Shaping a minibinder against a CHRD domain-containing protein

The target, a CHRD domain-containing protein from Flavobacteriaceae, or possibly one domain of it: MKTYIKQISILFFLLIITSCESDKLEAITTAADGGGTLTSYIAYTIDATDPSGTNVYGRVVFWKNSLEQTLVQISVYNTETAEIYPALLLEGAIGSEITTLEDLGTVSGDTGELSDSKFYVISDTTFYDSILTLDAHISIYLNTIDGTLIAEGGLGSNAEPVEQN

The starting binder, 74 residues long: GNPPETPEEEYQYAYEEGSLEDRLKIRIVEPLLNFVDAFEAYIEEIAPDDEELIKLLEETKKIIAKIIKIIFNQ

In silico complex, binder last:
């Protein structure tokens, strides 16, 4: 009787140790459904400039975190592997202004997402609350910002959000 | 890949489908943001008049904001 209790205790302790190792990799909270920190967002479409050709299109999502930073997420389809796609947040409606508000870096043709990170951070704590009235648009280019305009989408005062929470 | 149905699914897709580097960045950032939320909740519910804790949280939030900007904008 006492011998079984000691053996069961040792076995239980070993299970806890192995769970700790696994939990270090698995215990990180999921971000999307209950991470608790990225629950507010505003999303807009990014439309292909040539739907019958390359047809690169997708969505931009602006997330507010609990520090009032804005995280910008881009997801696009039909990108060509090994190519890069510079992305800019520009002042004004599509076709009117080329003043850059934010240089978002590049979208990877391999993933359809931002190359350096999945998110670009805008630290201005007033930016998120301004998005719905911001006079701006997104442009995505092939290779360089002087290159072919592949996709674009209005936002703020220039479009209605496709989704908002 | 397949188009995500919702922004939440886009976030989860990026979290699970990203490179090892991208996944590690999120794994640093998410606990930091959860910590800030928990700390704010503690002050709000338990210690609303503790000026020292409020000040420490504000200083901590500034450090965390810099970490998040550096990690993601690099």
């Amino acid at each position: 009787m006492k011998t079984y209790i000691k053996q069961i205790s040792i076995l239980f302790f070993l299970l806890i140790i192995t769970s700790c190792e696994s939990d270090k990799l698995e215990a990180i909270t999921t971000a999307a459904d209950g991470g608790g920190t990225l629950t507010s967002y505003i999303a807009y479409t990014i439309d292909a400039t040539d739907p019958s050709g390359t047809n690169v299109y997708g969505r931009v999502v602006f997330w507010k975190n609990s520090l009032e930073q804005t995280l910008v997420q881009i997801s696009v389809y039909n990108t060509e592997t090994a190519e890069i796609y510079p992305a800019l947040l520009l002042e004004g409606a599509i076709g009117s202004e080329i003043t850059t508000l934010e240089d978002l870096g590049t979208v990877s043709g391999d993933t359809g997402e931002l190359s350096d990170s999945k998110f670009y951070v805008i630290s201005d704590t007033t930016f998120y609350d301004s998005i719905l009235t911001l006079d701006a648009h997104i442009s995505i280019y092939l290779n360089t910002i002087d290159g072919t305009l592949i996709a674009e989408g209005g936002l703020g005062s220039n479009a209605e959000p496709v989704e908002q929470n | 890949g397949n188009p995500p149905e919702t922004p939440e699914e886009e976030y989860q897709y990026a979290y699970e489908e990203g490179s090892l580097e991208d996944r590690l960045k999120i794994r640093i950032v998410e606990p930091l943001l959860n910590f800030v939320d928990a700390f704010e909740a503690y002050i709000e519910e338990i210690a609303p008049d503790d000026e020292e804790l409020i000040k420490l949280l504000e200083e901590t939030k500034k450090i965390i904001a810099k970490i998040i900007k550096i990690i993601f904008n690099q």

The site spans several target strands and their adjoining loops. The binder's opening loop and helix 1 lie over target Y41, R59, V61, W63, Q73 and Y77. Helices 2 and 3 meet the target around L67 and along the stretch from D116 to V121.

All structures and outcomes here are computed, and none has been confirmed by experiment. Each variant is compared with the template, meaning the best design so far, and every swap is made in the binder.

Q: Do P3I, E10Q and Q12R undermine what the starting design already does well?

A: No, they are predicted to build on it. In the opening loop, binder P3 rests only on target Y77, while I3 also reaches Y57, G58 and V76. In helix 1, Q10 trades a salt bridge with target R59 for a hydrogen bond, keeps a backbone hydrogen bond with Q73, and settles against Q73 and S75. Binder residue 12 only grazes a target loop before and after. Broader coverage of the strands plausibly helps, though the swaps arrive together. This variant becomes the template.

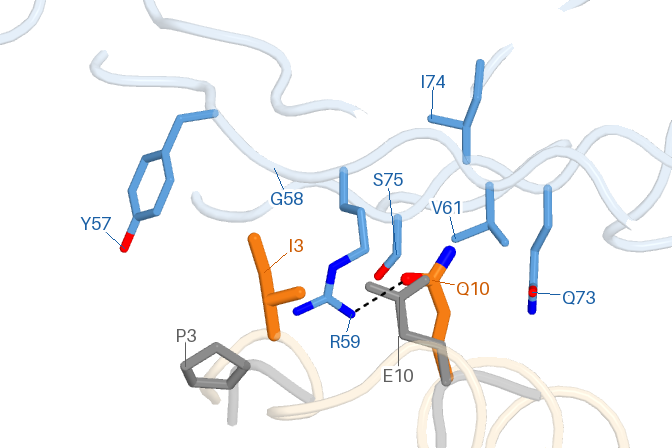
E10Q and P3I beside target Y57, G58, R59, Q73 and S75, with old side chains gray, new ones orange and target residues blue. Dashes in these pictures mark polar contacts in a single prediction; the text counts only contacts that most of the models share.

Q: How would you characterise the effect of E8K, A14R, N34M and I68T?

A: Unfavourable: predicted binding suffers, and the template stays. In helix 1, K8 removes a like-charge pairing with target E163 but gives up the hydrogen bond to Y41. Binder A14 fits against target K118 and F119, whereas the much longer arginine keeps only K118. M34 in helix 2 loosens the contact with target T37, and T68 in helix 3 leans on target Q69. The binder also shifts, so no single swap can be blamed.

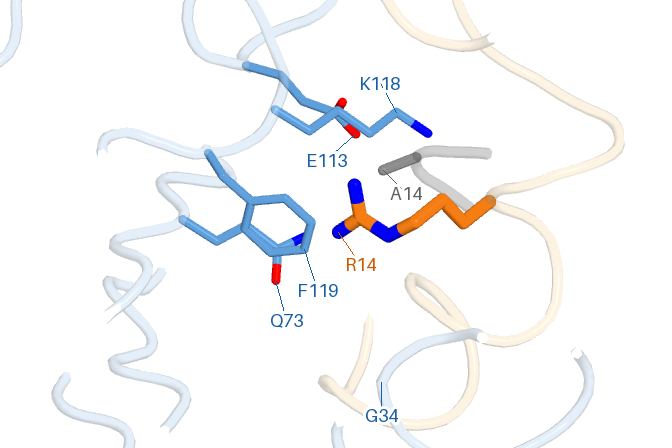
A14R with target Q73, E113, K118 and F119.

Q: How would I3P, Q10E, Y15A and E30Q change the interaction?

A: They would be expected to weaken it, so they are dropped. Binder P3 merely brushes target Y77, and E10 regains its salt bridge with target R59 but loses the close fit against Q73 and S75. Binder positions 15 and 30 have little or no target contact either way. The two reversions are the likeliest cause, suggesting that fit matters more here than a charge pair.

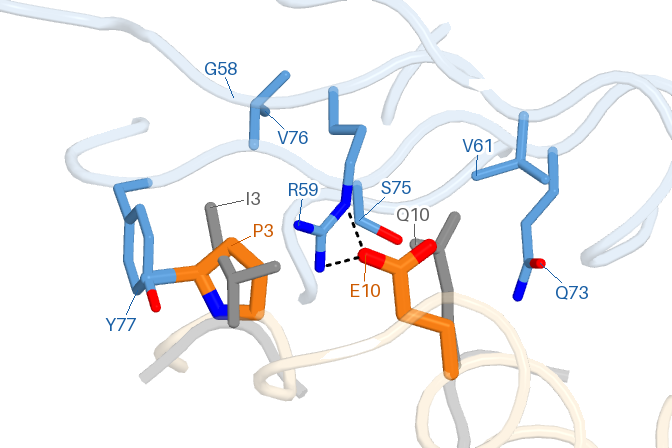
Q10E and I3P near target R59, Q73, S75 and Y77.

Q: Is binding preserved, improved or reduced following P4W, E8M, A65Y and F72W?

A: Sharply reduced, by prediction, and the template stands. In the template, binder P4 and A65 make backbone hydrogen bonds with target R59 and Q69, respectively, and binder E8 bonds to target Y41. F72 in helix 3 nestles among target L71, S117, F119 and V121. The variant cannot be placed reliably, so its contacts are unknown. Crowding by the larger aromatic rings is one possibility.

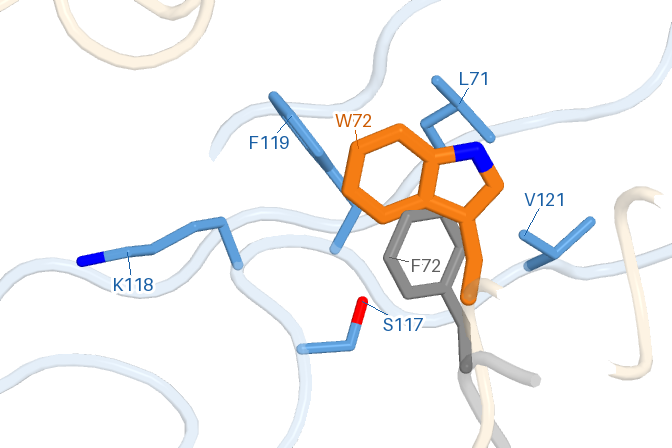
F72W with target L71, S117, F119 and V121.

Q: A quick check on T6W, P7K, I64Y and F72M: gain, loss or wash?

A: A large predicted loss, and nothing is kept. In the template, binder T6 makes a backbone hydrogen bond with target R59, while binder P7, at the start of helix 1, sits against target Y41, R59, V61, W63 and E163. Binder I64 touches target L67, and F72 occupies its largely nonpolar patch. No trustworthy arrangement emerges for the variant, perhaps because several well-fitted side chains change at once.

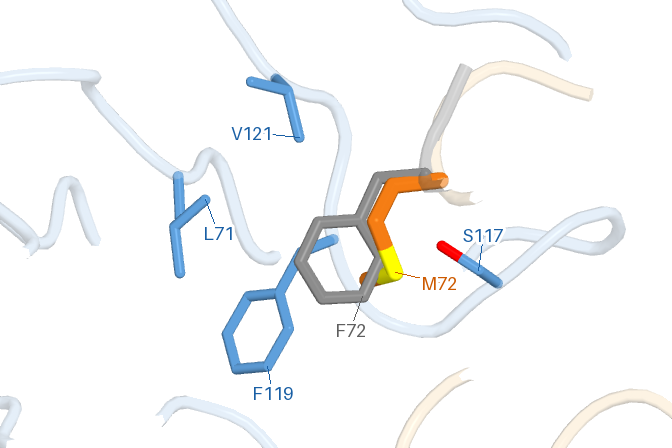
F72M beside target L71, S117, F119 and V121.

Q: Does R12Q leave the binder's affinity intact?

A: Yes, predicted affinity is about the same, and the template keeps R12. The arginine skims target D33 and G34, while glutamine rests against D33. Either polar residue seems to serve at this edge of helix 1, which suggests that the first variant's gain comes from P3I, E10Q or both.

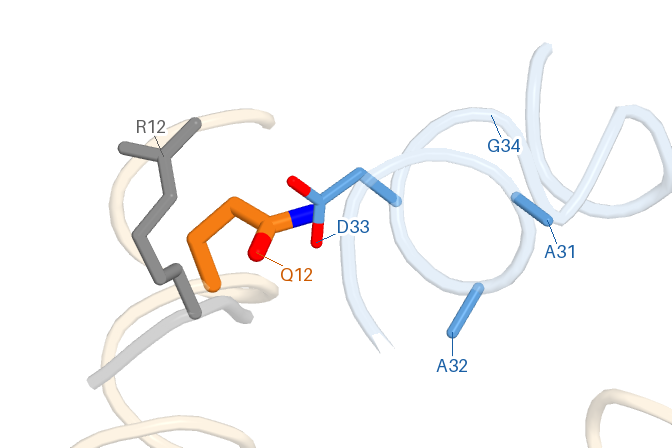
R12Q next to target A31, A32, D33 and G34.

Q: Does Q10I undermine what the template already does well?

A: Yes, modelled binding weakens, so Q10 stays. Isoleucine still lies against target Q73 and S75, but the hydrogen bonds with R59 and Q73 disappear. The binder shifts, and its P4 loses a backbone bond with target R59. This spot appears to need hydrogen bonding as well as a close fit, and glutamine offers both.

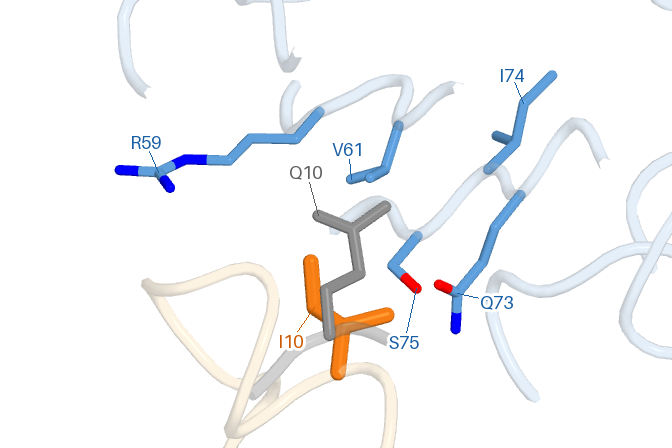
Q10I among target R59, V61, Q73 and S75.

Q: What is the effect of P7N, Y11L and E21N on binding?

A: Unfavourable: computed binding suffers, and the template is unchanged. Binder N7 keeps target Y41 and W63 but loses proline's contacts with R59, V61 and E163. Binder Y11 spans target G34, G35, L38, W63 and F119, whereas leucine reaches only L38. Position 21 in helix 2 hardly meets target D116 in either form. The binder shifts, and the shrunken footprint of helix 1 probably explains the decline.

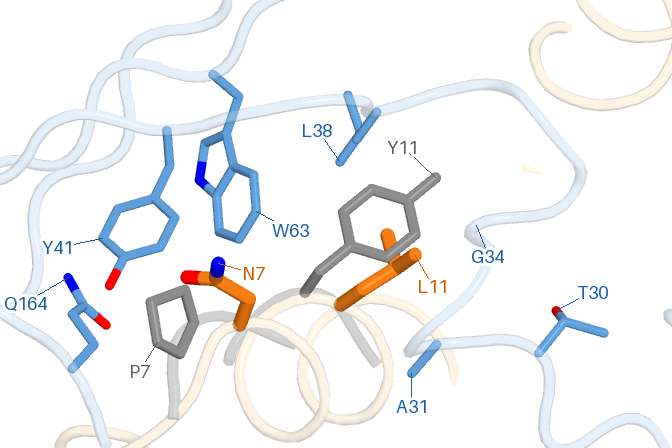
P7N and Y11L near target L38, Y41 and W63, with the old binder laid onto the new pose.

Q: How would I70K change the interaction with the target?

A: It is predicted to strengthen it, and K70 joins the template. Neither side chain at this helix 3 position makes lasting contact with the target, so the contacts do not explain the gain. Lysine generally suits a solvent-facing helix better than isoleucine does, which might help the binder's own fold.

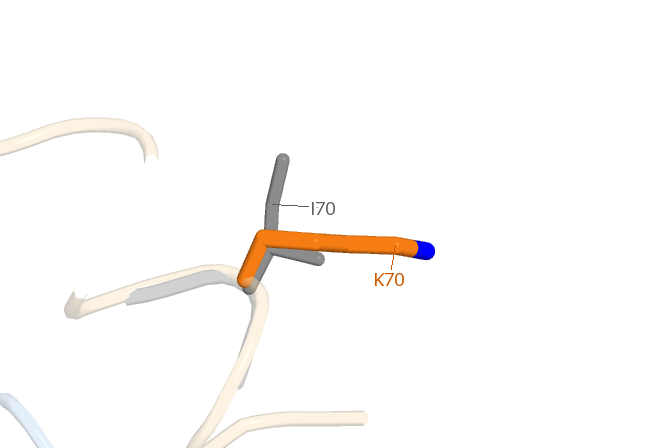
I70K, with no target residue close enough to be drawn.

Q: After N2Q, T6S and P7D, is binding preserved, improved or reduced?

A: Greatly reduced in the prediction, so the template stays. In the opening loop, binder positions 2 and 6 lose their backbone hydrogen bonds with target Y77 and R59, respectively. Binder D7 gives up target R59, V61 and W63 and puts a negative charge beside E163. Nearby, binder P4 and E8 lose hydrogen bonds too. Charge repulsion and the loss of proline's rigid ring may unsettle this whole segment, though P7D is not tested alone.

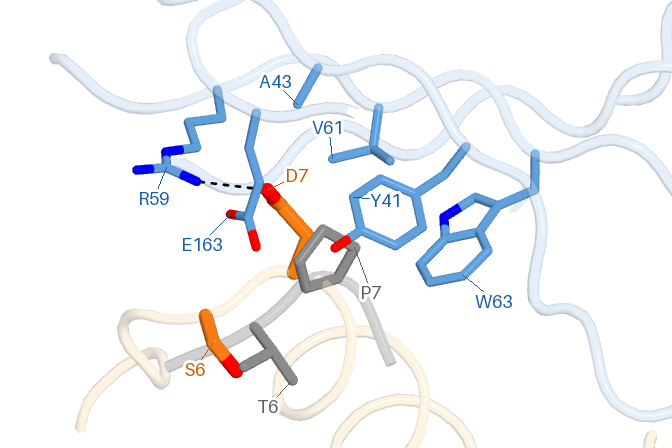
P7D and T6S with target Y41, R59, V61, W63 and E163.

Q: Gain, loss or wash for R12Q, E17Q, L53I and L57F?

A: A predicted gain, and all four swaps enter the template. Binder Q12 lightly touches target A31, where R12 has no stable contact in the outgoing template. Position 17 in helix 1 and positions 53 and 57 in helix 3 have none before or after. Elsewhere, binder L33 picks up target L38, while binder P7 loses target R59. The effect may be indirect, and the contacts single out no swap.

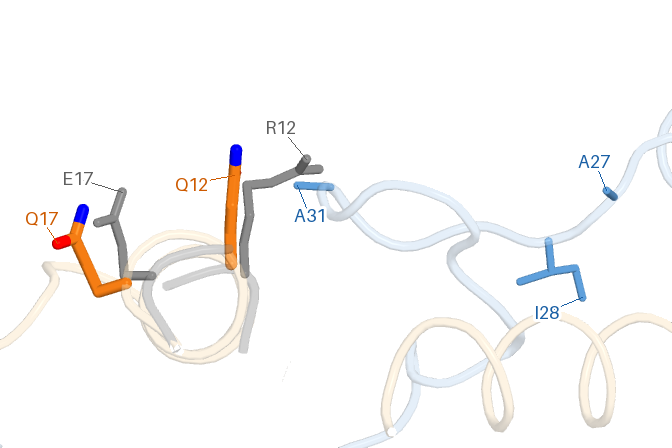
R12Q and E17Q with target A27, I28 and A31.

Q: Does Q12L leave affinity intact?

A: No, predicted affinity drops, and Q12 is retained. Glutamine's glancing contact with target A31 gives way to equally faint ones with A32 and G35. Leucine may be left mostly exposed to water, with no pocket to bury it.

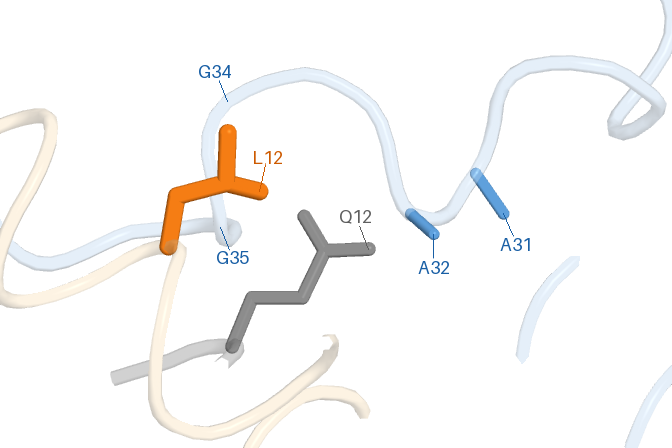
Q12L beside target A31, A32, G34 and G35.

Q: Does Q12M undercut the template's strengths?

A: Yes, computed binding falls, and Q12 again stays. Methionine loses the light touch on target A31 and finds no lasting partner. As with leucine, binder P7 and A14 regain target R59 and F119, respectively, yet the design fares worse. Since arginine and glutamine perform alike, position 12 seems to prefer a polar side chain.

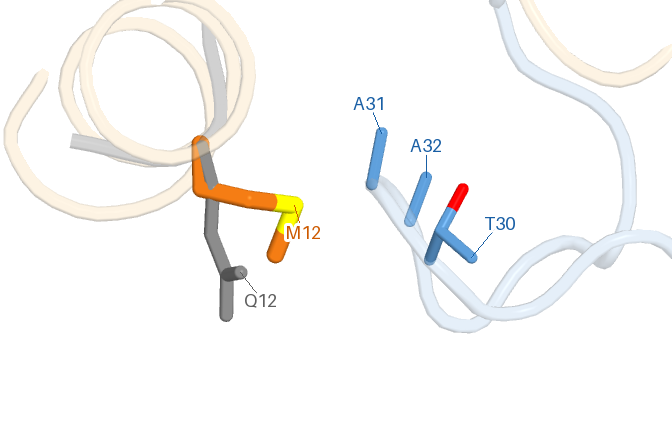
Q12M near target T30, A31 and A32.

Q: How would you characterise the effect of F35H?

A: Unfavourable: modelled binding suffers, so the template keeps F35. Neither ring at this helix 2 position engages the target steadily. However, binder I26 loses target F119 and binder L33 loses target L38, even as binder A14 gains target F119. The swap may alter how helix 2 sits.

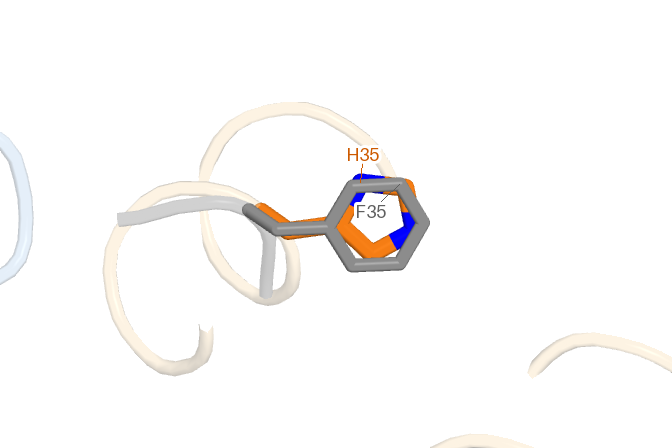
F35H, with no target residue near enough to show.

Q: How would I28L, P31A and F35H together change the interaction?

A: They are expected to strengthen it, and this variant becomes the template. All three positions lie in helix 2, without steady target contact before or after. Binder Y11 gains target A31 and binder V36 loses target S66, which explains little. Because F35H alone is unfavourable, I28L, P31A or both probably offset it or change its setting. Replacing a mid-helix proline with alanine can restore a backbone hydrogen bond, and leucine favours helices more than isoleucine does.

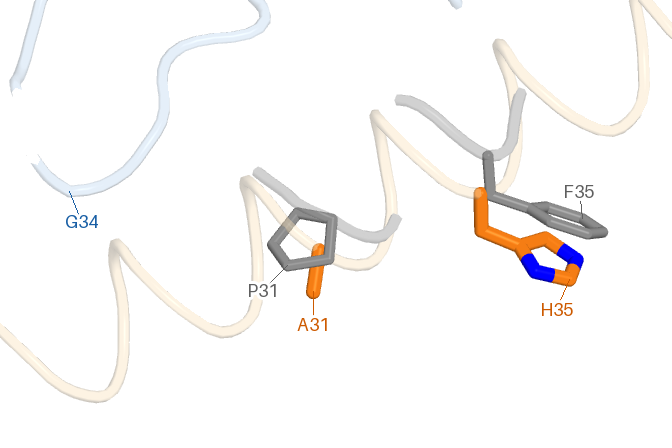
P31A and F35H with target G34.

Q: Is binding preserved, improved or reduced following Q10N, E30L and A41G?

A: Heavily reduced, by prediction, and the swaps are discarded. The shorter binder N10 keeps hydrogen bonds with target R59 and Q73, but lies against R59 instead of Q73 and S75. Binder I3 also loses target G58, R59 and V76. In helix 2, L30 exchanges faint loop contacts for target L38, while G41 has no steady target contact and may loosen the helix. A poorer fit around binder positions 3 and 10 is a plausible cause, but no swap is isolated.

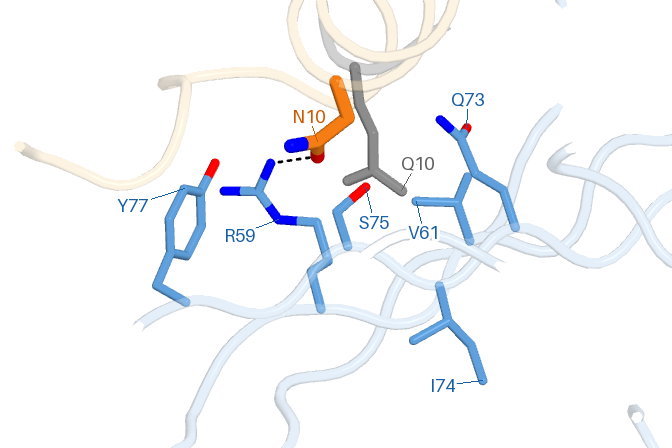
Q10N among target R59, Q73, S75 and Y77.

The best design overall is the template that emerges from I28L, P31A and F35H. It also carries P3I, E10Q, E17Q, L53I, L57F and I70K, with position 12 back at its original glutamine. It is predicted to bind far better than the starting design, and its interface is modelled with confidence.

Its sequence: GNIPETPEEQYQYAYEQGSLEDRLKIRLVEALLNHVDAFEAYIEEIAPDDEEIIKLFEETKKIIAKIIKKIFNQ

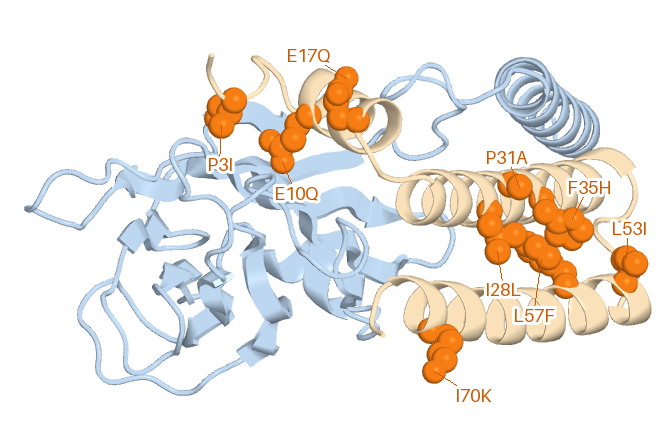
The final complex, with the target pale blue, the binder pale orange and side chains that differ from the start as orange spheres.

Q: What does this target want from a binder?

A: The predictions favour an opening loop whose backbone hydrogen bonds with target R59 and Y77, and a branched nonpolar residue such as isoleucine at binder position 3. At binder position 10 they favour glutamine, a neutral side chain that can bond to target R59 while lying against Q73 and S75. The best designs also keep binder P7 against target Y41, V61 and W63, binder E8 bonded to target Y41, aromatic binder Y11 across target L38, W63 and F119, and a small residue at binder position 14. Apart from Q10, these preferences rest on swaps made in groups.

Further along, the modelled interface relies on binder D22 pairing with target K118, nonpolar binder L33, V36 and I64 gathering around target L67, and binder F72 fitting among target L71, F119 and V121. Of these, only I64 and F72 are varied, and never alone. Away from the interface, the predictions favour K70 and, as part of a group, helix-friendly residues at binder positions 28 and 31.

They argue against nonpolar side chains at binder positions 10 and 12, against F35H on its own, and against combinations that put a charge at position 7, shorten Q10 or replace F72.